# Nanobody substitutions against an Oscillospiraceae phage family protein

The starting design is a 119-residue nanobody modelled against a phage family protein from Oscillospiraceae, or possibly one domain of it. All structures and binding outcomes here are computer predictions rather than measurements.

Target: MGLERRIYRFVDSGSDPIGIFISRLEPKMQQKIRTQIKVLTAPQCSFQPPLVKAFRLDRYKGFYELRIRLRQMVRIIFYINTEGDIVLLHGFVKRHERATEQALETARARKLALASGTAGITKLDFISGGDFDAKTL

Starting nanobody: QVQLVESGGGLVQPGGSLRLSCAASGSGISILLAGWYRQAPGEQRESVASMVFDGDTDYADSVKGRFTISRDNAKNTVALQMNSLKPEDTAVYYCHAFIERRGSVTEYWGQGTQVTVSS

Predicted complex (target, then binder):
């Protein structure tokens, strides 16, 4: 199947770090992020620069970075699961090179927690035109 | 059922201008991200300009200051104004868009329009 990709996000013991990160941004930036995340649902999305970057280092192979076009350099690290769906792991603002490496380490730890069953995912739903709120994130 | 149709290409002298247009056909569509790519013979396709939902834009370094992408949401049209054209801008230009219809997003490419810059 895999005609349309679903979007999930990492959650841990009632914590929704993606939702928290997004909620702290200006409302206009939140809408831009929703629109750009929604693009990832396109079947067989080509993941082309400048929208998406794939990491090439072995330690981070299989991770991707959604690059949000905003005044701030907002990034969201994700991977594609075995069903072809998107799993959002970590959102951050890139201010220097070390920020990306720290974000990748966080994302890697979160992916390992998902694999071990100590954390979970929840579906990101675009029902109200892609609106985020704390309960549906 | 959704198609992207480019127009506006052609032959122009160095220093000249062209305006490319791309119309998205279909009812009930919303363009989420659109842009222009180009491909010269024997080269890989490259991004030229892109625009997200609310008008934020991005340009290749080689065209900054010369090219301007714009959007008319009412007509579902994306345009590329190309000024100060150079021979190295010669390529087939492709419209590209992610379009939402009935809650689903699909990636579309136009058929391409030739731009030739030659004296």
């Amino acid at each position: 199947m895999g005609l349309e990709r679903r979007i999930y996000r990492f959650v841990d013991s009632g914590s929704d770090p993606i939702g928290i990160f997004i909620s702290r941004l200006e409302p206009k930036m939140q809408q831009k992020i929703r629109t750009q995340i929604k693009v990832l649902t396109a079947p067989q999305c080509s993941f082309q620069p400048p929208l998406v970057k794939a990491f090439r280092l072995d330690r981070y192979k299989g991770f991707y970075e959604l690059r949000i076009r905003l005044r701030q350099m907002v990034r969201i690290i994700f991977y594609i699961n075995t069903e072809g769906d998107i799993v959002l792991l970590h959102g951050f603002v890139k201010r220097h090179e070390r920020a990306t490496e720290q974000a990748l380490e966080t994302a890697r730890a979160r992916k390992l927690a998902l694999a071990s069953g100590t954390a979970g995912i929840t579906k990101l739903d675009f029902i109200s035109g892609g609106d985020f709120d704390a309960k549906t994130l | 059922q959704v198609q992207l149709v480019e127009s506006g290409g052609g032959l122009v002298q160095p220093g000249g201008s062209l305006r490319l247009s791309c119309a998205a056909s279909g009812s009930g569509i919303s363009i989420l991200l659109a842009g222009w790519y180009r491909q010269a013979p024997g080269e890989q396709r490259e991004s030229v300009a892109s625009m997200v939902f609310d008008g934020d834009t991005d340009y290749a370094d080689s065209v900054k200051g010369r090219f301007t992408i714009s959007r008319d949401n009412a007509k579902n049209t994306v345009a590329l104004q190309m000024n100060s054209l150079k021979p190295e801008d010669t390529a087939v230009y492709y419209c590209h868009a992610f379009i939402e219809r009935r809650g689903s997003v699909t990636e579309y490419w136009g058929q391409g329009t030739q731009v030739t810059v030659s004296s």

Residues are numbered sequentially along each chain, not by an antibody scheme. The nanobody's CDR1 and CDR2 lie against a target helix carrying Lys32, Thr35, Gln36 and Val39, and also reach Leu51 and Arg69. CDR3 covers Lys38, Val39 and the loop from Ala42 to Ser46.

Every substitution is in the binder. Each trial starts from, and is compared with, the baseline: the best design so far.

Trial 1. Does Val105→Gly make the binder stickier in the model? Val105, in CDR3, packs against the target's Lys38 and Ala42. Result: No, it is predicted to be far less sticky, and the baseline stays. No reliable pose emerges. Glycine removes the packing side chain and probably loosens the loop.

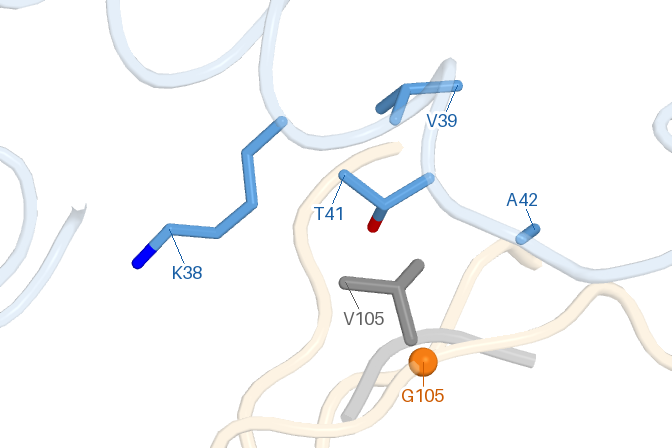
Val105→Gly is laid onto the earlier pose near target Lys38 and Ala42, with the old side chain gray, the new one orange and target residues blue. Here and below, any dashes link polar atoms that lie close in one sampled model; a bond that most other predictions lack is treated as absent in the text.

Trial 2. Should Glu100→Ser/Val105→Thr be avoided? In CDR3, Glu100 forms a salt bridge with the target's Lys38, and Val105 packs against that same lysine. Result: Yes, predicted binding drops sharply, so the pair is discarded. The model cannot place the binder with confidence. Losing the charge or making position 105 more polar could each be responsible.

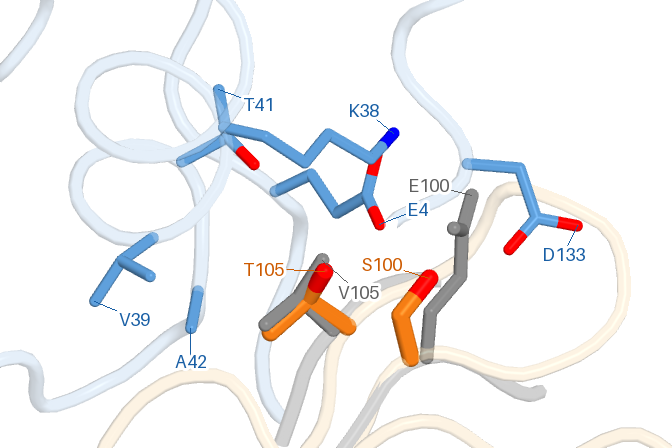
Glu100→Ser/Val105→Thr is shown near target Lys38, Val39 and Ala42.

Trial 3. Does Phe98→Leu/Glu100→Gly give better predicted affinity than the baseline? Phe98, in CDR3, rests on the target's Val39, Ala42 and Cys45, while Glu100 pairs with Lys38. Result: No, computed affinity is much poorer, and neither change is kept. The pose is again uncertain. The lost salt bridge is a suspect, but leucine's effect cannot be separated from it.

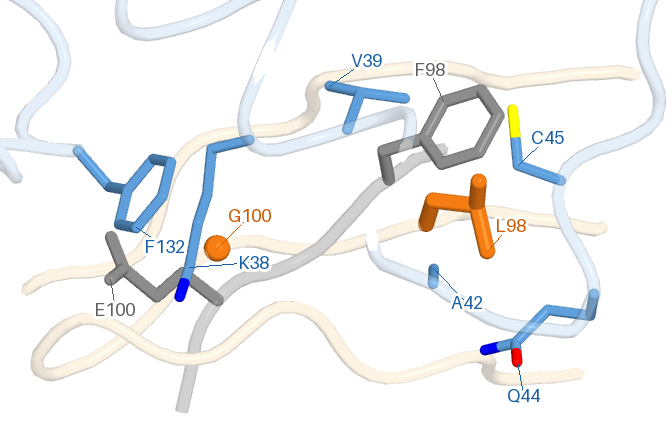
Phe98→Leu/Glu100→Gly is shown near target Lys38, Val39, Ala42 and Cys45.

Trial 4. Does Leu32→Phe/Glu100→Phe make the modelled binder stickier? Leu32, in CDR1, touches the target's Thr35 and Val39, and Glu100 has its Lys38 salt bridge. Result: No, it is predicted to be much less sticky, and the baseline holds. The binder shifts, with both new rings meeting target Thr35 and Phe132, and Phe32 also reaching Gln36, Val39 and Leu51. The added packing apparently cannot make up for the disturbed charge pairs, including the one with Lys38.

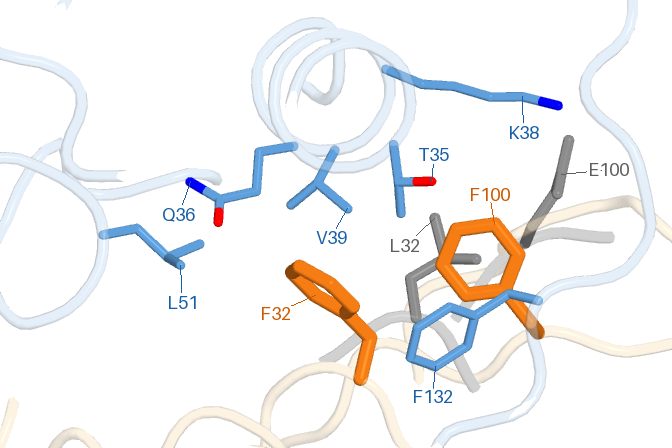
Leu32→Phe/Glu100→Phe is shown with target Thr35, Val39, Leu51 and Phe132.

Trial 5. Should Asp58→Ala be avoided? Asp58, in CDR2, forms a salt bridge with Arg69 on a target strand. Result: No, it boosts predicted binding and becomes the baseline. The binder resettles with Ala58 on target Pro49 and Pro50, and its Val52 against Pro50 and Leu51. A small nonpolar side chain probably lets CDR2 nestle against the proline rings, which seems worth more than the salt bridge.

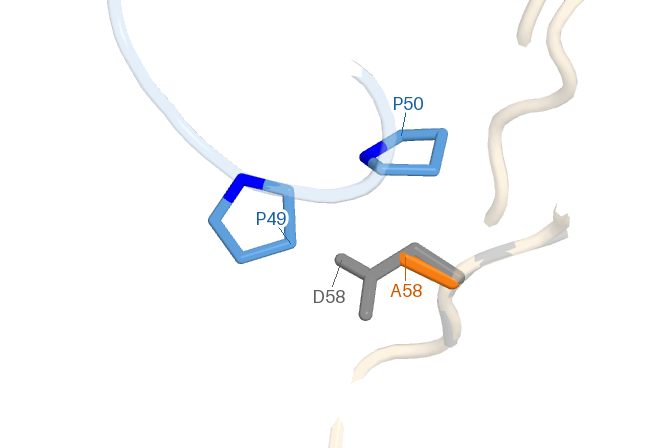
Asp58→Ala is shown by target Pro49 and Pro50, with the old binder laid onto the new pose.

Trial 6. Does Thr57→Ile/Glu107→Asp improve predicted affinity over the baseline? Thr57, in CDR2, grazes the target's Pro50, and Glu107, in CDR3, now packs against Gln44. Result: Yes, computed affinity is better, and both are carried forward. The new residues keep the same partners, and binder Ser50 gains contact with Pro50. The shorter acid may fit Gln44 more neatly, but the contacts do not show which change helps.

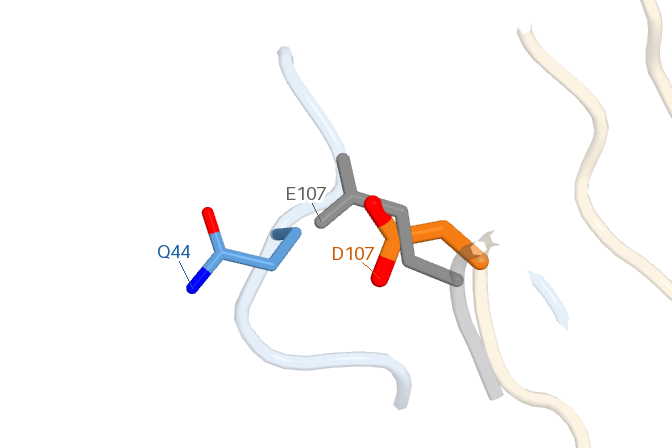
Glu107→Asp is shown beside target Gln44.

Trial 7. Does Gly103→Asn make the binder stickier in the model? Gly103, in CDR3, only brushes the target's Lys38. Result: No, it is predicted to be about equally sticky, so glycine stays. Asparagine makes equally slight contact, suggesting that this position lies at the rim of the interface.

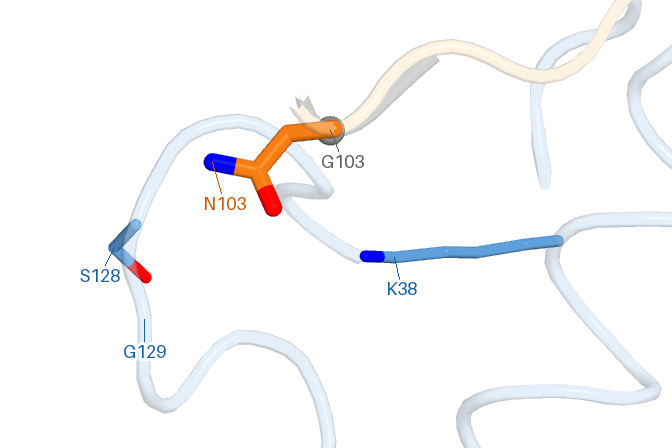
Gly103→Asn is shown near target Lys38, Ser128 and Gly129.

Trial 8. Should Gly55→Ser/Thr106→Arg be avoided? Gly55, in CDR2, lightly touches the target's Lys32, while Thr106, in CDR3, has no consistent partner. Result: Yes, predicted binding falls steeply, and the pair is dropped. Ser55 hydrogen-bonds to Lys32, but binder Asp54 loses its backbone hydrogen bond to that residue, and Arg106 finds no lasting contact. The CDR2 turn may need glycine's flexibility, although the arginine could also be at fault.

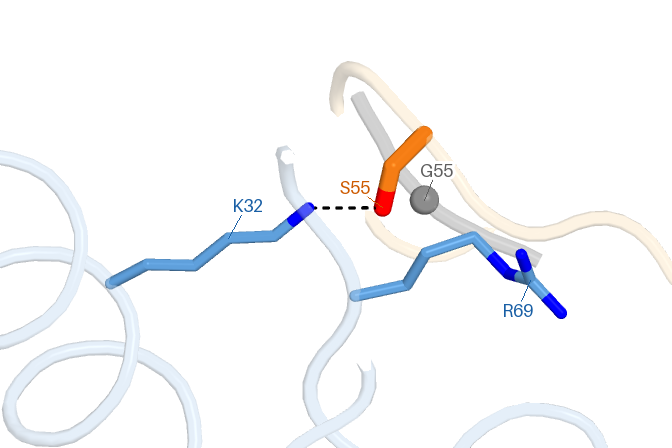
Gly55→Ser is shown with target Lys32 and Arg69.

Trial 9. Does Val52→Leu/Phe98→Ile give better predicted affinity than the baseline? Val52, in CDR2, packs against the target's Gln36, Pro50 and Leu51, and Phe98 against Val39, Ala42, Gln44 and Cys45. Result: Yes, modelled affinity is better, making this the new baseline. Ile98 keeps Val39, Ala42 and Cys45, while Leu52 only skims valine's former partners. Binder Phe53 gains packing on Lys32 and Thr35, and framework Ser47 hydrogen-bonds to target Gln48, so the benefit may come from how the whole surface seats.

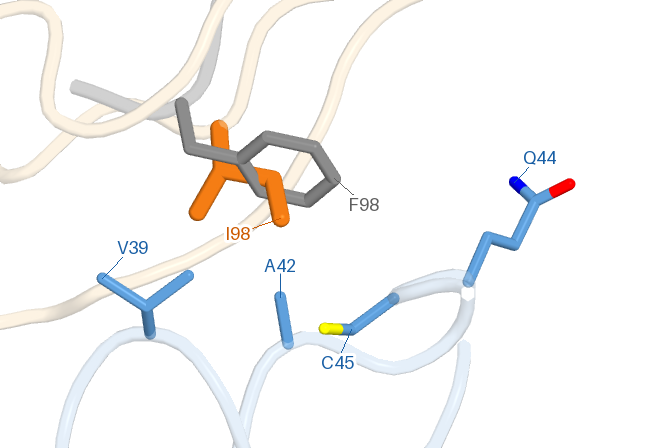
Phe98→Ile is shown with target Val39, Ala42, Gln44 and Cys45.

Trial 10. Does Phe53→Ser make the modelled binder stickier? Phe53, in CDR2, lies across the target helix at Lys32, Thr35 and Gln36. Result: No, it is predicted to be far less sticky, and phenylalanine stays. Serine hardly reaches Thr35. It is probably too small and polar to replace a ring that covers this stretch of helix.

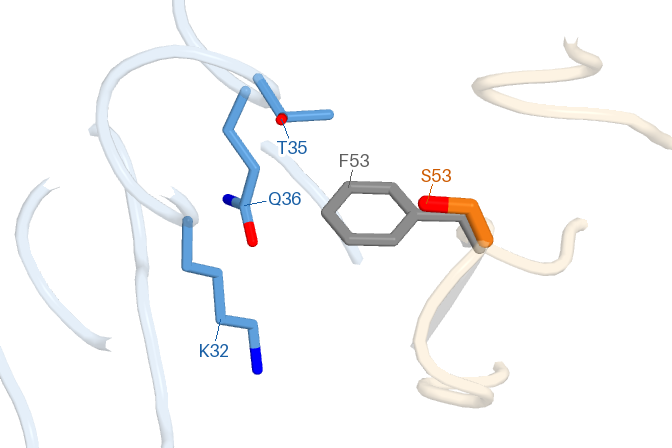
Phe53→Ser is shown with target Lys32, Thr35 and Gln36.

Trial 11. Should Asp54→Asn/Ile57→Val be avoided? In CDR2, Asp54 packs against the target's Lys32 and forms a salt bridge with it, while Ile57 grazes Pro50. Result: Yes, predicted binding drops heavily, and the baseline is unchanged. No dependable pose is found. Asparagine has aspartate's shape without its charge, so the lost salt bridge is the likelier cause, though valine may contribute.

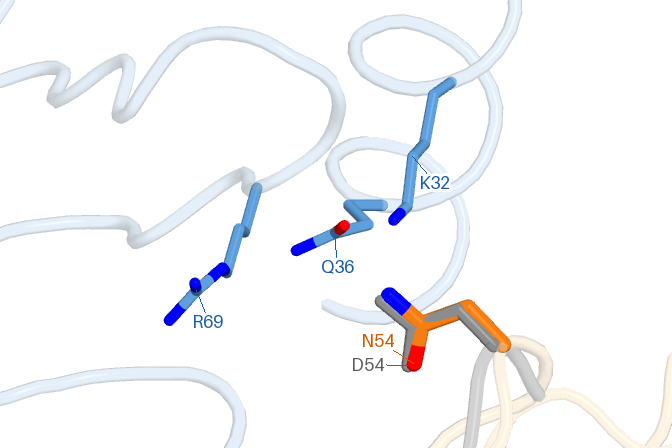
Asp54→Asn is laid onto the earlier pose near target Lys32, Gln36 and Arg69.

Trial 12. Does Ile98→Arg improve predicted affinity over the baseline? Ile98 sits on the target's Val39, Ala42 and Cys45. Result: No, computed affinity is far poorer, and isoleucine stays. The model settles on no convincing pose. A long, charged side chain is probably costly to bury against this nonpolar patch.

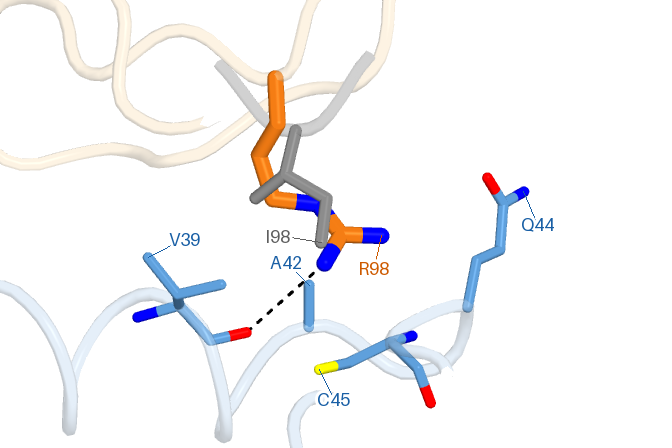
Ile98→Arg is shown near target Val39, Ala42 and Cys45.

Trial 13. Does Ala58→Tyr/Ser104→Arg make the binder stickier in the model? Ala58 rests on the target's Pro49 and Pro50, while Ser104, in CDR3, now has no regular contact. Result: No, it is predicted to be less sticky, and neither is kept. Tyr58 reaches Pro50, Leu51 and Arg69, and Arg104 brushes Glu4, but framework Tyr37 and Ser47 lose their hydrogen bonds to target Gln48. The bulky ring may prop the framework away, although this trial does not isolate it.

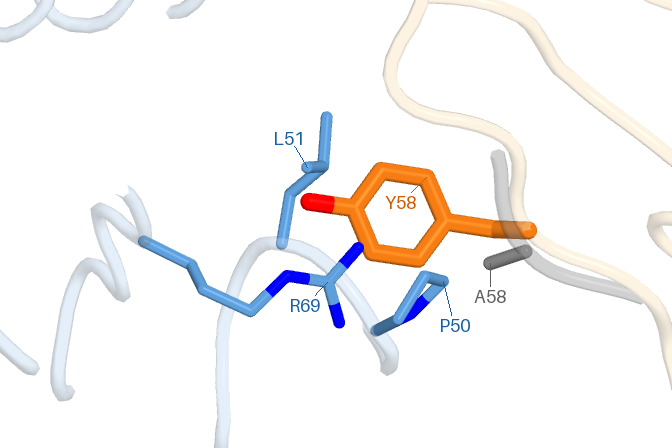
Ala58→Tyr is shown by target Pro50, Leu51 and Arg69, with the old binder laid onto the new pose.

Trial 14. Should Leu52→Val be avoided? This restores the original residue where Leu52 lightly touches the target's Gln36, Pro50 and Leu51. Result: Yes, predicted binding drops greatly, so leucine stays. Valine packs only against Leu51. Leucine therefore matters, at least alongside Ile98, perhaps by shaping CDR2; its faint contacts do not explain so large an effect.

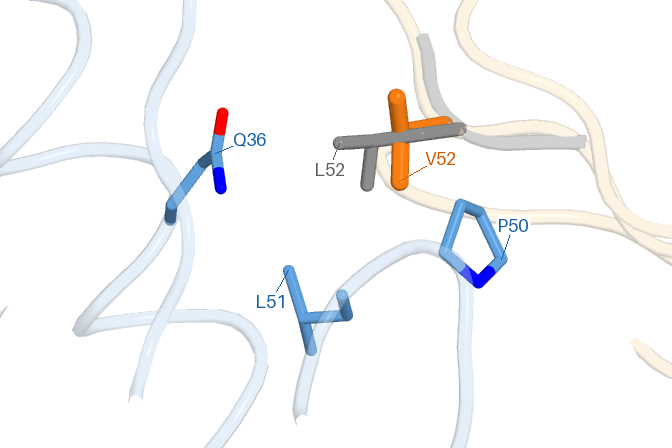
Leu52→Val is shown with target Gln36, Pro50 and Leu51.

Trial 15. Does Asp107→Tyr give better predicted affinity than the baseline? Asp107 now packs against the target's Gln44 and hydrogen-bonds to both its side chain and its backbone. Result: No, modelled affinity is much poorer, and aspartate stays. Tyrosine keeps the packing but loses the hydrogen bonds, and framework Trp109 also loses its bond to Gln44. The ring seems too large for this polar cluster.

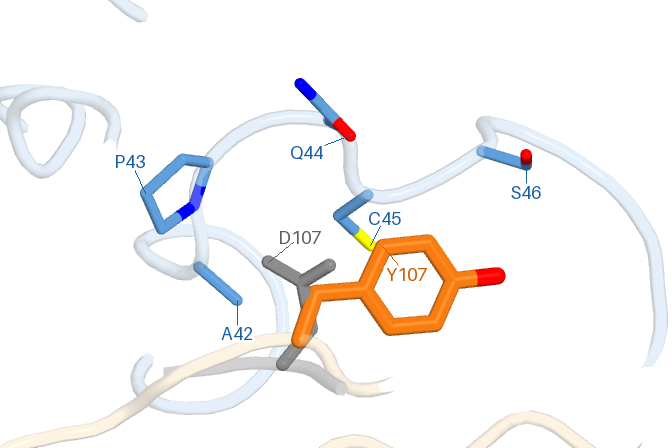
Asp107→Tyr is shown beside the target loop from Ala42 to Ser46, including Gln44.

The best design is the one from trial 9, carrying Val52→Leu/Thr57→Ile/Asp58→Ala/Phe98→Ile/Glu107→Asp. It is predicted to bind far better than the start, with a confidently modelled interface.

Final nanobody: QVQLVESGGGLVQPGGSLRLSCAASGSGISILLAGWYRQAPGEQRESVASMLFDGDIAYADSVKGRFTISRDNAKNTVALQMNSLKPEDTAVYYCHAIIERRGSVTDYWGQGTQVTVSS

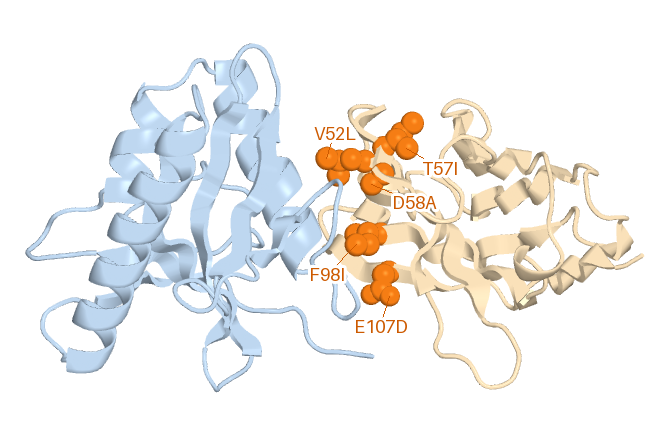
The final complex has the target in pale blue, the binder in pale orange and the side chains that differ from the start as orange spheres.

Against this target, the predictions favor nonpolar packing flanked by well-placed acids. On the helix and adjoining loop, they favor binder Phe53 across Lys32, Thr35 and Gln36, a hydrophobic residue such as Ile98 on Val39, Ala42 and Cys45, and Val105 against Lys38. Binder Leu32 and Leu33 also cover Val39. By the target's prolines, they favor a small Ala58 and, with Ile98 present, leucine at 52.

Among polar contacts, the predictions favor binder Asp107 and Trp109 bonding to Gln44, and Tyr37 and Ser47 to Gln48. They also support keeping Asp54 against Lys32 and Glu100 against Lys38, although those acids are only ever replaced alongside another change. The salt bridge to Arg69 appears dispensable. The substitutions to avoid, by prediction, are those that strip the side chain down at 53 or 105, bury a positive charge at 98, or put a bulky ring at 107 and possibly 58.